The target was a NIF system FeS cluster assembly NifU C-terminal domain-containing protein from Bacteroidota.

Target sequence: MMNKQDIISKVEIGLNKVRPFLQSDGGDVRIVDLSEDGVLKLEFLGNCSSCSMSNMTFKSGIEENVLMEAPEINSIIVTNLTAN

Starting minibinder: SPLPVELVEAYPIDKNGRQLIFMKIGGLFWMFVVDPKKKTVKAFPISKNPKKAEKLHDRVVEAFKKFVKENPKEFGKYAGFKFISPEDYPNQ

Structure prediction before any mutation:
């Protein structure tokens, strides 16, 4: 059985390394969900949500940092509050 | 003129031998992922100004190369590593 709590804790370690930089620009990131098949859903908050639409390198950097800490993640989905 | 360069944080080398290095270059924050096993570096802007980051990318790569040569005790082993182009990140 995959231990969701342990995986989420590792994801938070990865996210916390980049949060100060996001927060200095008025943004943030949070975990929305982790599915049983290892799909991690993240939400960029504040000014960050508009950045992710046009900067694949920026999004990839966040994902790289998460996967370095939590290799159990199979895929990452990023959602925006303003997306339909 | 040369870009302003500041080391922000260099994390300890992880158990897989990789290192995260955070720098401020050209007024933007950058995360470098250094992989000594592959001898590669990926440069990720952590900034909400993607147009400025795109314009600066090649100059940022050169600034990092110079930085590691100027700090040989801590970073000299990364001299000569290959930078992965951003368009190749999904393939790496």
């Amino acid at each position: 059985m995959m231990n969701k709590q342990d995986i989420i804790s590792k994801v938070e370690i990865g996210l916390n390394k980049v949060r100060p930089f996001l927060q200095s620009d008025g943004g943030d990131v949070r975990i929305v969900d982790l599915s049983e098949d290892g799909v991690l859903k993240l939400e960029f908050l504040g000014n960050c949500s508009s950045c992710s639409m046009s900067n694949m390198t920026f999004k990839s950097g966040i994902e790289e940092n998460v996967l370095m800490e939590a290799p159990e993640i199979n895929s990452i989905i990023v959602t925006n509050l303003t997306a339909n | 003129s040369p870009l302003p360069v500041e080391l922000v944080e260099a994390y300890p080398i992880d158990k897989n031998g990789r290192q995260l290095i955070f720098m401020k270059i050209g007024g933007l924050f950058w995360m470098f992922v250094v992989d000594p096993k592959k001898k590669t570096v990926k440069a990720f802007p952590i900034s909400k100004n993607p147009k400025k980051a795109e314009k600066l990318h090649d100059r940022v790569v050169e600034a990092f190369k110079k930085f590691v040569k100027e700090n040989p005790k801590e970073f000299g082993k990364y001299a000569g590593f290959k930078f992965i182009s951003p368009e190749d990140y999904p393939n790496q």

Every structure and outcome here was computed, and none was measured in an experiment.

## Design 1: P50L

P50L was predicted to be tolerated. In the binder's first helix, proline had rested against target N55. Leucine also reached target S54 and F58 and made a backbone hydrogen bond to S54, but the wider contact brought no clear gain, so the starting design remained the running best.

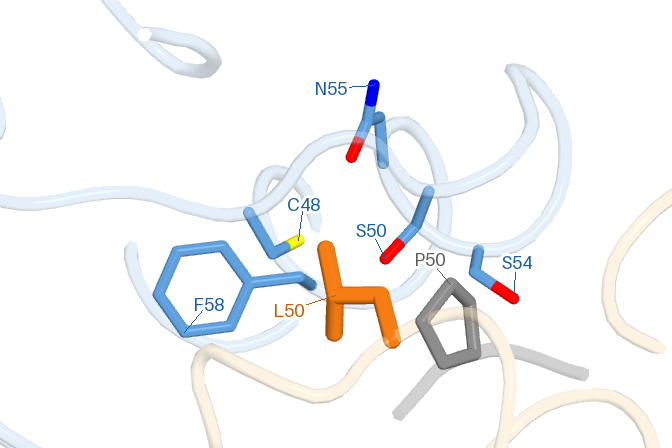
P50L beside target S54, N55 and F58, with the old side chain gray, the new one orange and target residues blue. The close-ups each come from a single predicted structure, whose polar contacts are dashed; only those that persist from model to model count as bonds in the text.

## Design 2: F44A

The prediction for F44A was severely damaging. On the binder's fourth strand, phenylalanine had lain across T57, S60, G61 and E64 of a target helix. With alanine, the complex could not be modelled reliably. Glycine leaves room on a helix surface for a broad ring, which a methyl group probably could not fill.

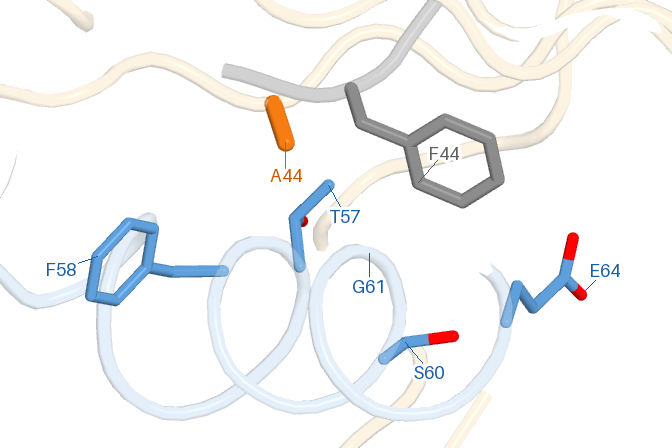
F44A near target T57, S60, G61 and E64.

## Design 3: K42A/A43P

Together, K42A/A43P were predicted to be highly damaging. On the same strand, binder K42 had formed a salt bridge with target E64, while A43 only grazed target T57. The variant had no dependable placement. Either losing the charge or putting proline into a strand could have been responsible.

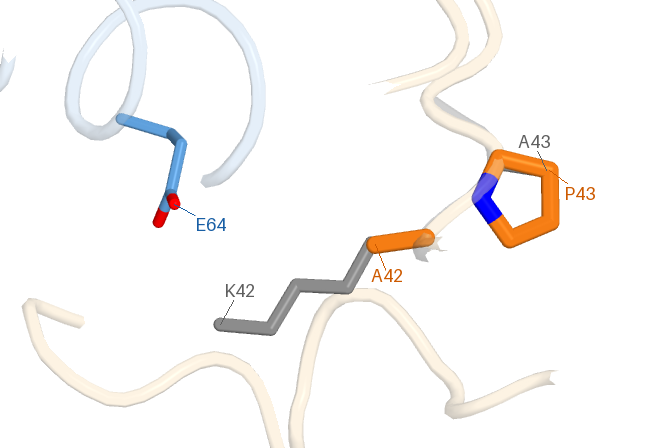
K42A/A43P near target E64, with the variant laid onto the earlier design's pose.

## Design 4: I46L

I46L was predicted to be advantageous and became the running best. In the loop after the fourth strand, isoleucine had touched target F21 and F58, whereas leucine kept only F21. The contacts did not explain the gain, though leucine's different branching may have fitted this hydrophobic surface more comfortably.

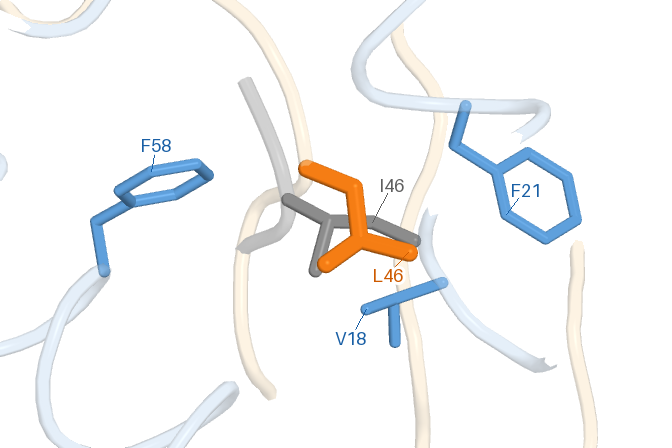
I46L among target V18, F21 and F58.

## Design 5: V33Y

V33Y came out as strongly damaging in the prediction. Valine, on the binder's third strand, had sat against target E64 and M68. Tyrosine left the binding arrangement uncertain, suggesting too little room for a large ring against this helix.

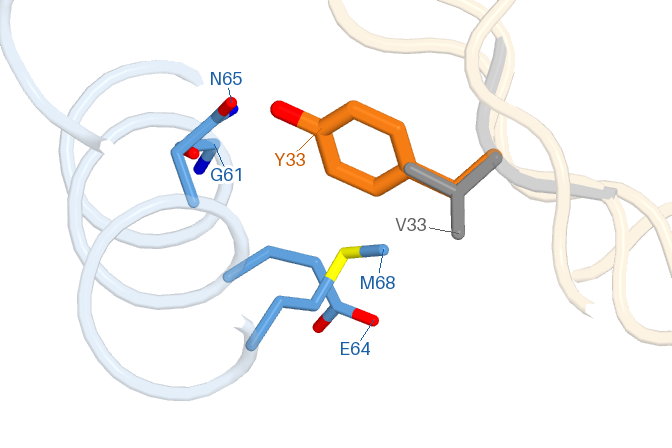
V33Y near target E64, N65 and M68, with the variant laid onto the earlier design's pose.

## Design 6: K42G

K42G alone was predicted to be severely damaging. It removed the lysine that had paired with target E64, and no reliable complex emerged. Both designs lacking this lysine fared badly, which pointed to the salt bridge, although glycine, like the neighbouring proline in design 3, could also have unsettled the strand.

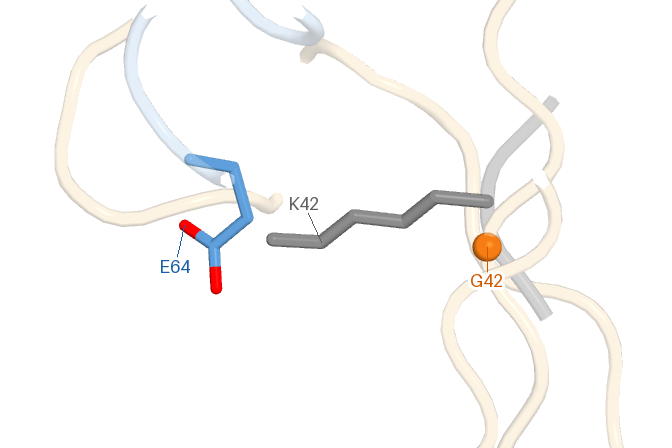
K42G opposite target E64.

## Design 7: K15F

K15F proved damaging in the prediction. This binder loop lysine had made no consistent target contact, and phenylalanine merely brushed target M68. The contacts offered no clear cause, but a mostly exposed ring may have suited the loop less well than a charged side chain.

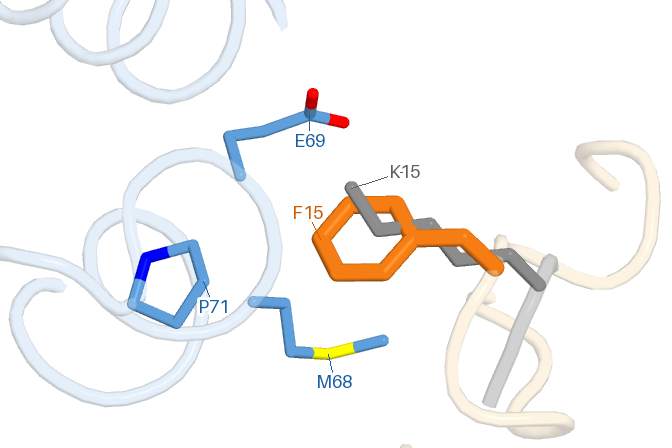
K15F near target M68, E69 and P71.

## Design 8: P45V

P45V was predicted to be tolerated and was not carried forward. Valine kept this fourth-strand position against target T57 and added a hydrogen bond between its backbone and that of target M56. Binder L46 gained target V18 while binder F22 lost target K17, so the changes may have offset one another.

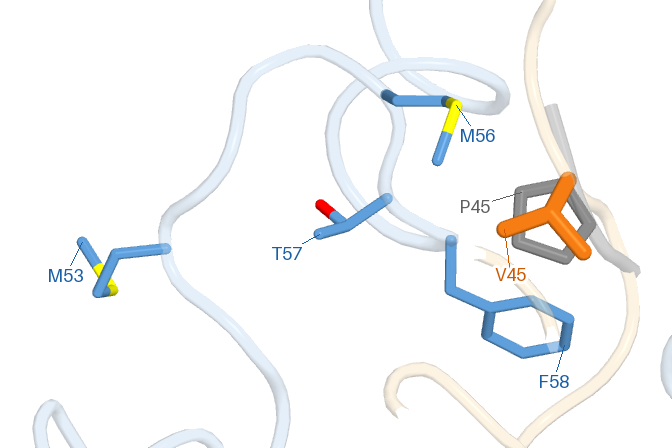
P45V beside target M56, T57 and F58.

## Design 9: R18Y/E54H

The pair R18Y/E54H was predicted to be damaging. On the binder's second strand, tyrosine touched target M68 as arginine had, while first-helix position 54 made no lasting contact with either side chain. Binder N16 gained a hydrogen bond to the backbone of target M68, and binder L20 reached target K17. These additions did not account for the decline, and neither mutation could be singled out.

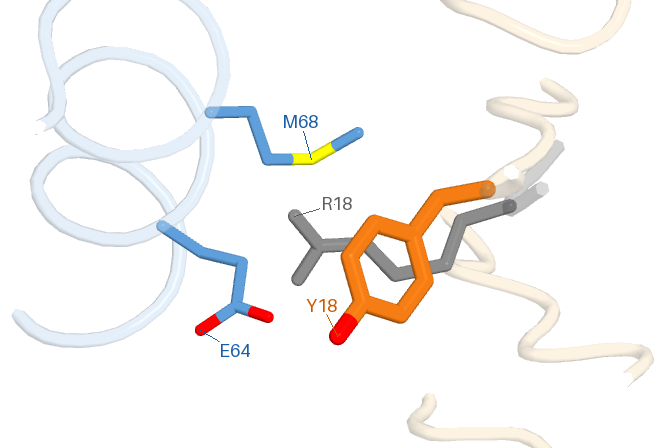
R18Y near target E64 and M68.

## Design 10: K15H/E54F

For K15H/E54F, the predicted effect was damaging. Neither original binder residue had engaged the target consistently, yet the variant could not be placed with confidence. As in designs 7 and 9, rings had replaced charged side chains outside the interface, perhaps affecting the binder itself. The two mutations' effects could not be separated.

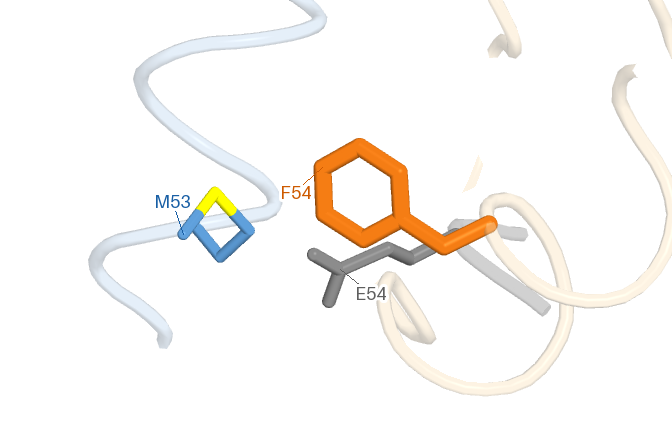
E54F near target M53.

## Design 11: K48F

K48F was predicted to be advantageous and joined I46L in the running best. This loop lysine had lain against target D25 and N47. Phenylalanine retained the backbone hydrogen bond to D25 and nestled among target G27, N47, C48 and F58, while binder L46 gained target V18. Despite the nearby aspartate, the site apparently rewarded an aromatic ring more than a positive charge.

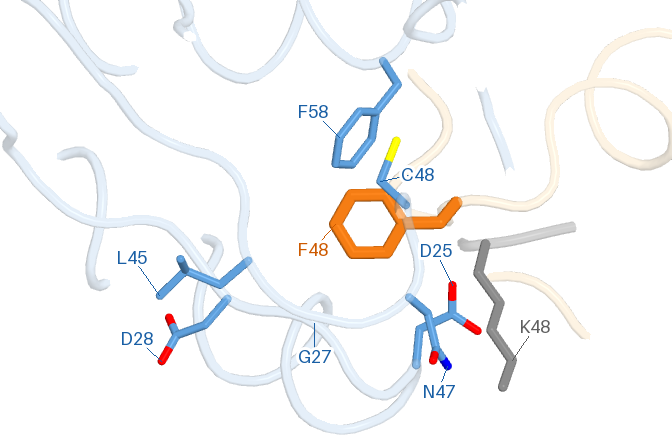
K48F among target D25, G27, N47, C48 and F58.

## Design 12: P45A

P45A was tolerated in the prediction, leaving the running best unchanged. Proline had pressed against target T57, whereas alanine only skimmed T57 and F58, and the binder shifted. Binder L20 gained target K17, and L46 gained target F58. Binder F22 lost target V18, and F48 lost target G27 and its hydrogen bond to D25. These exchanges seemed to balance.

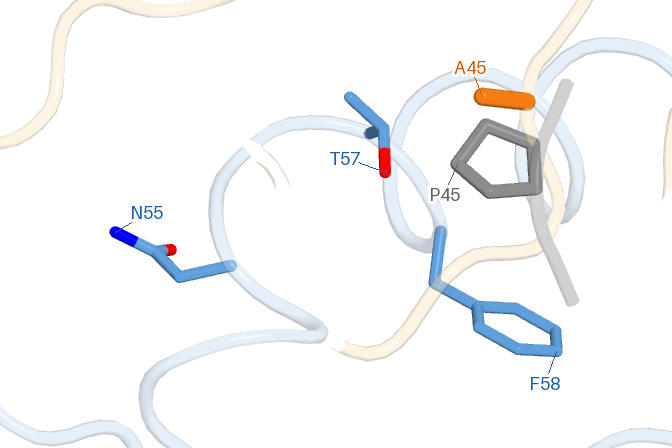
P45A near target N55, T57 and F58.

## Design 13: V8K/P45N

V8K/P45N was predicted to be advantageous, and both mutations were carried forward. On the binder's first strand, lysine touched target F21 as valine had, plausibly through its hydrocarbon stem. Asparagine traded proline's contact with target T57 for light touches on T57 and F58. Binder F29 gained target S24, while F48 lost its hydrogen bond to target D25. The contacts gave no clear explanation, and neither mutation was tested alone.

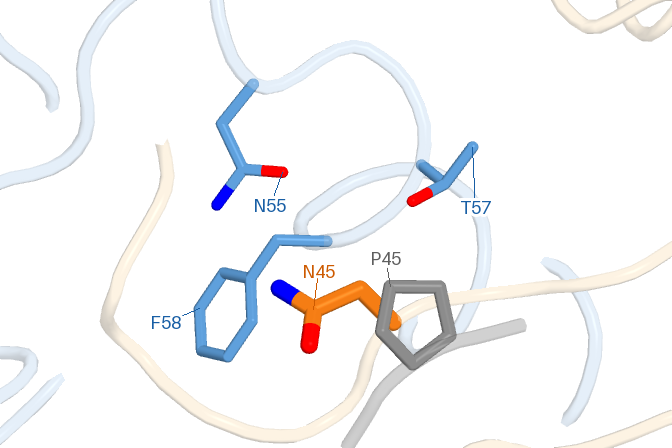
P45N beside target N55, T57 and F58.

## Design 14: L20S/P50F

With L20S/P50F, the prediction was advantageous, giving a new running best. Second-strand serine kept only a trace of leucine's contact with target M68. Phenylalanine, replacing a proline that had met only target N55, spread across target C48, S52, M53, N55 and F58.

Binder F48 regained its hydrogen bond to target D25, while binder S47 lost one to that residue. Binder R18 also lost target M68, and F22 lost target V18. The ring may have covered this patch better than leucine had in design 1, but the gain belonged to the pair.

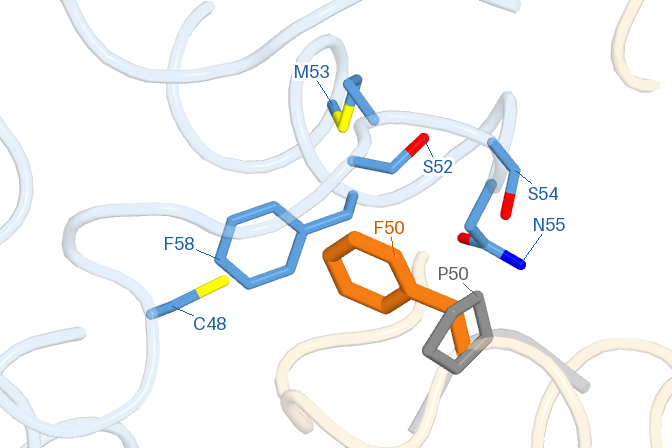
P50F against target C48, S52, M53, N55 and F58.

## Design 15: N49D

N49D was predicted to be tolerated and was not kept. Neither side chain at this binder loop position held onto the target, which probably made the added charge unimportant. Binder R18 recovered its contact with target M68 without clear benefit.

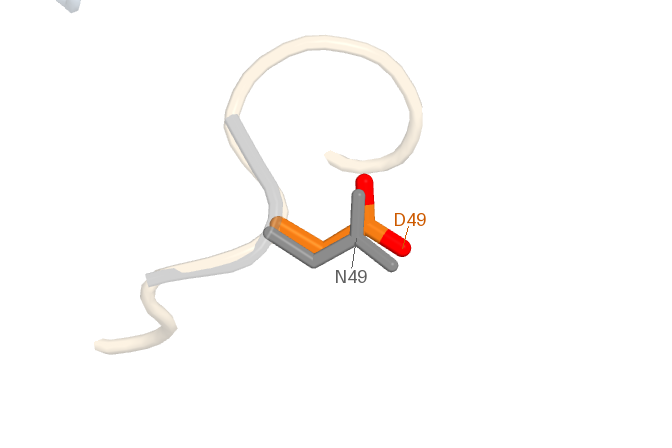
N49D, with no target residue close enough to be drawn.

## Design 16: D58K

The charge reversal D58K was also tolerated in the prediction, and the running best stood. Neither aspartate nor lysine at this first-helix position made lasting target contact, consistent with the lack of effect.

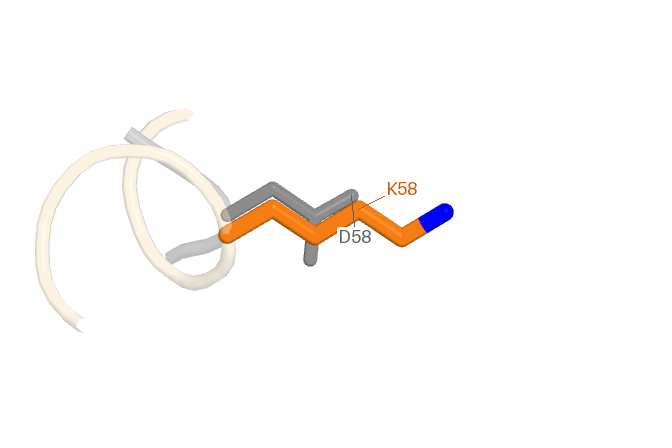
D58K, with no target residue within drawing range.

## What the predictions favored

The best design overall was design 14, carrying V8K/L20S/P45N/I46L/K48F/P50F. Its interface was modelled confidently and was predicted to be far better than the starting one.

Final sequence: SPLPVELKEAYPIDKNGRQSIFMKIGGLFWMFVVDPKKKTVKAFNLSFNFKKAEKLHDRVVEAFKKFVKENPKEFGKYAGFKFISPEDYPNQ

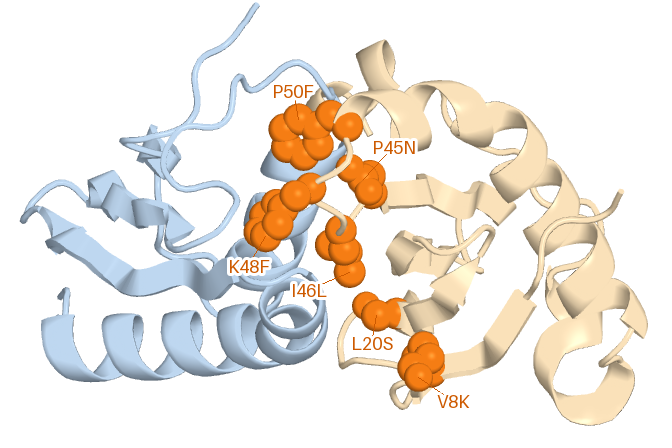
The final complex, with the target pale blue, the binder pale orange and side chains that differ from the start as orange spheres.

Against the target helix spanning T57 to M68, the predictions favored a broad ring at binder position 44, compact valine at 33 and lysine at 42, which had initially paired with target E64, although that bridge was not evident in the final model. Binder M31 also lay along this helix but was never varied.

Around target F21, they favored leucine over isoleucine at binder position 46, alongside the untested F22 and F29 and the accepted K8. Near target C48 and F58, they favored phenylalanine at binder position 48 and, with support only from a paired mutation, at 50. Binder position 45 was permissive, and its final asparagine hydrogen-bonded to target N55 and, through a backbone hydrogen bond, to T57.

The predictions argued against shrinking binder F44, putting a bulky ring at 33 or removing K42. Designs with rings at peripheral binder positions 15, 18 and 54 also fared worse, while charge changes at 49 and 58 offered no predicted benefit.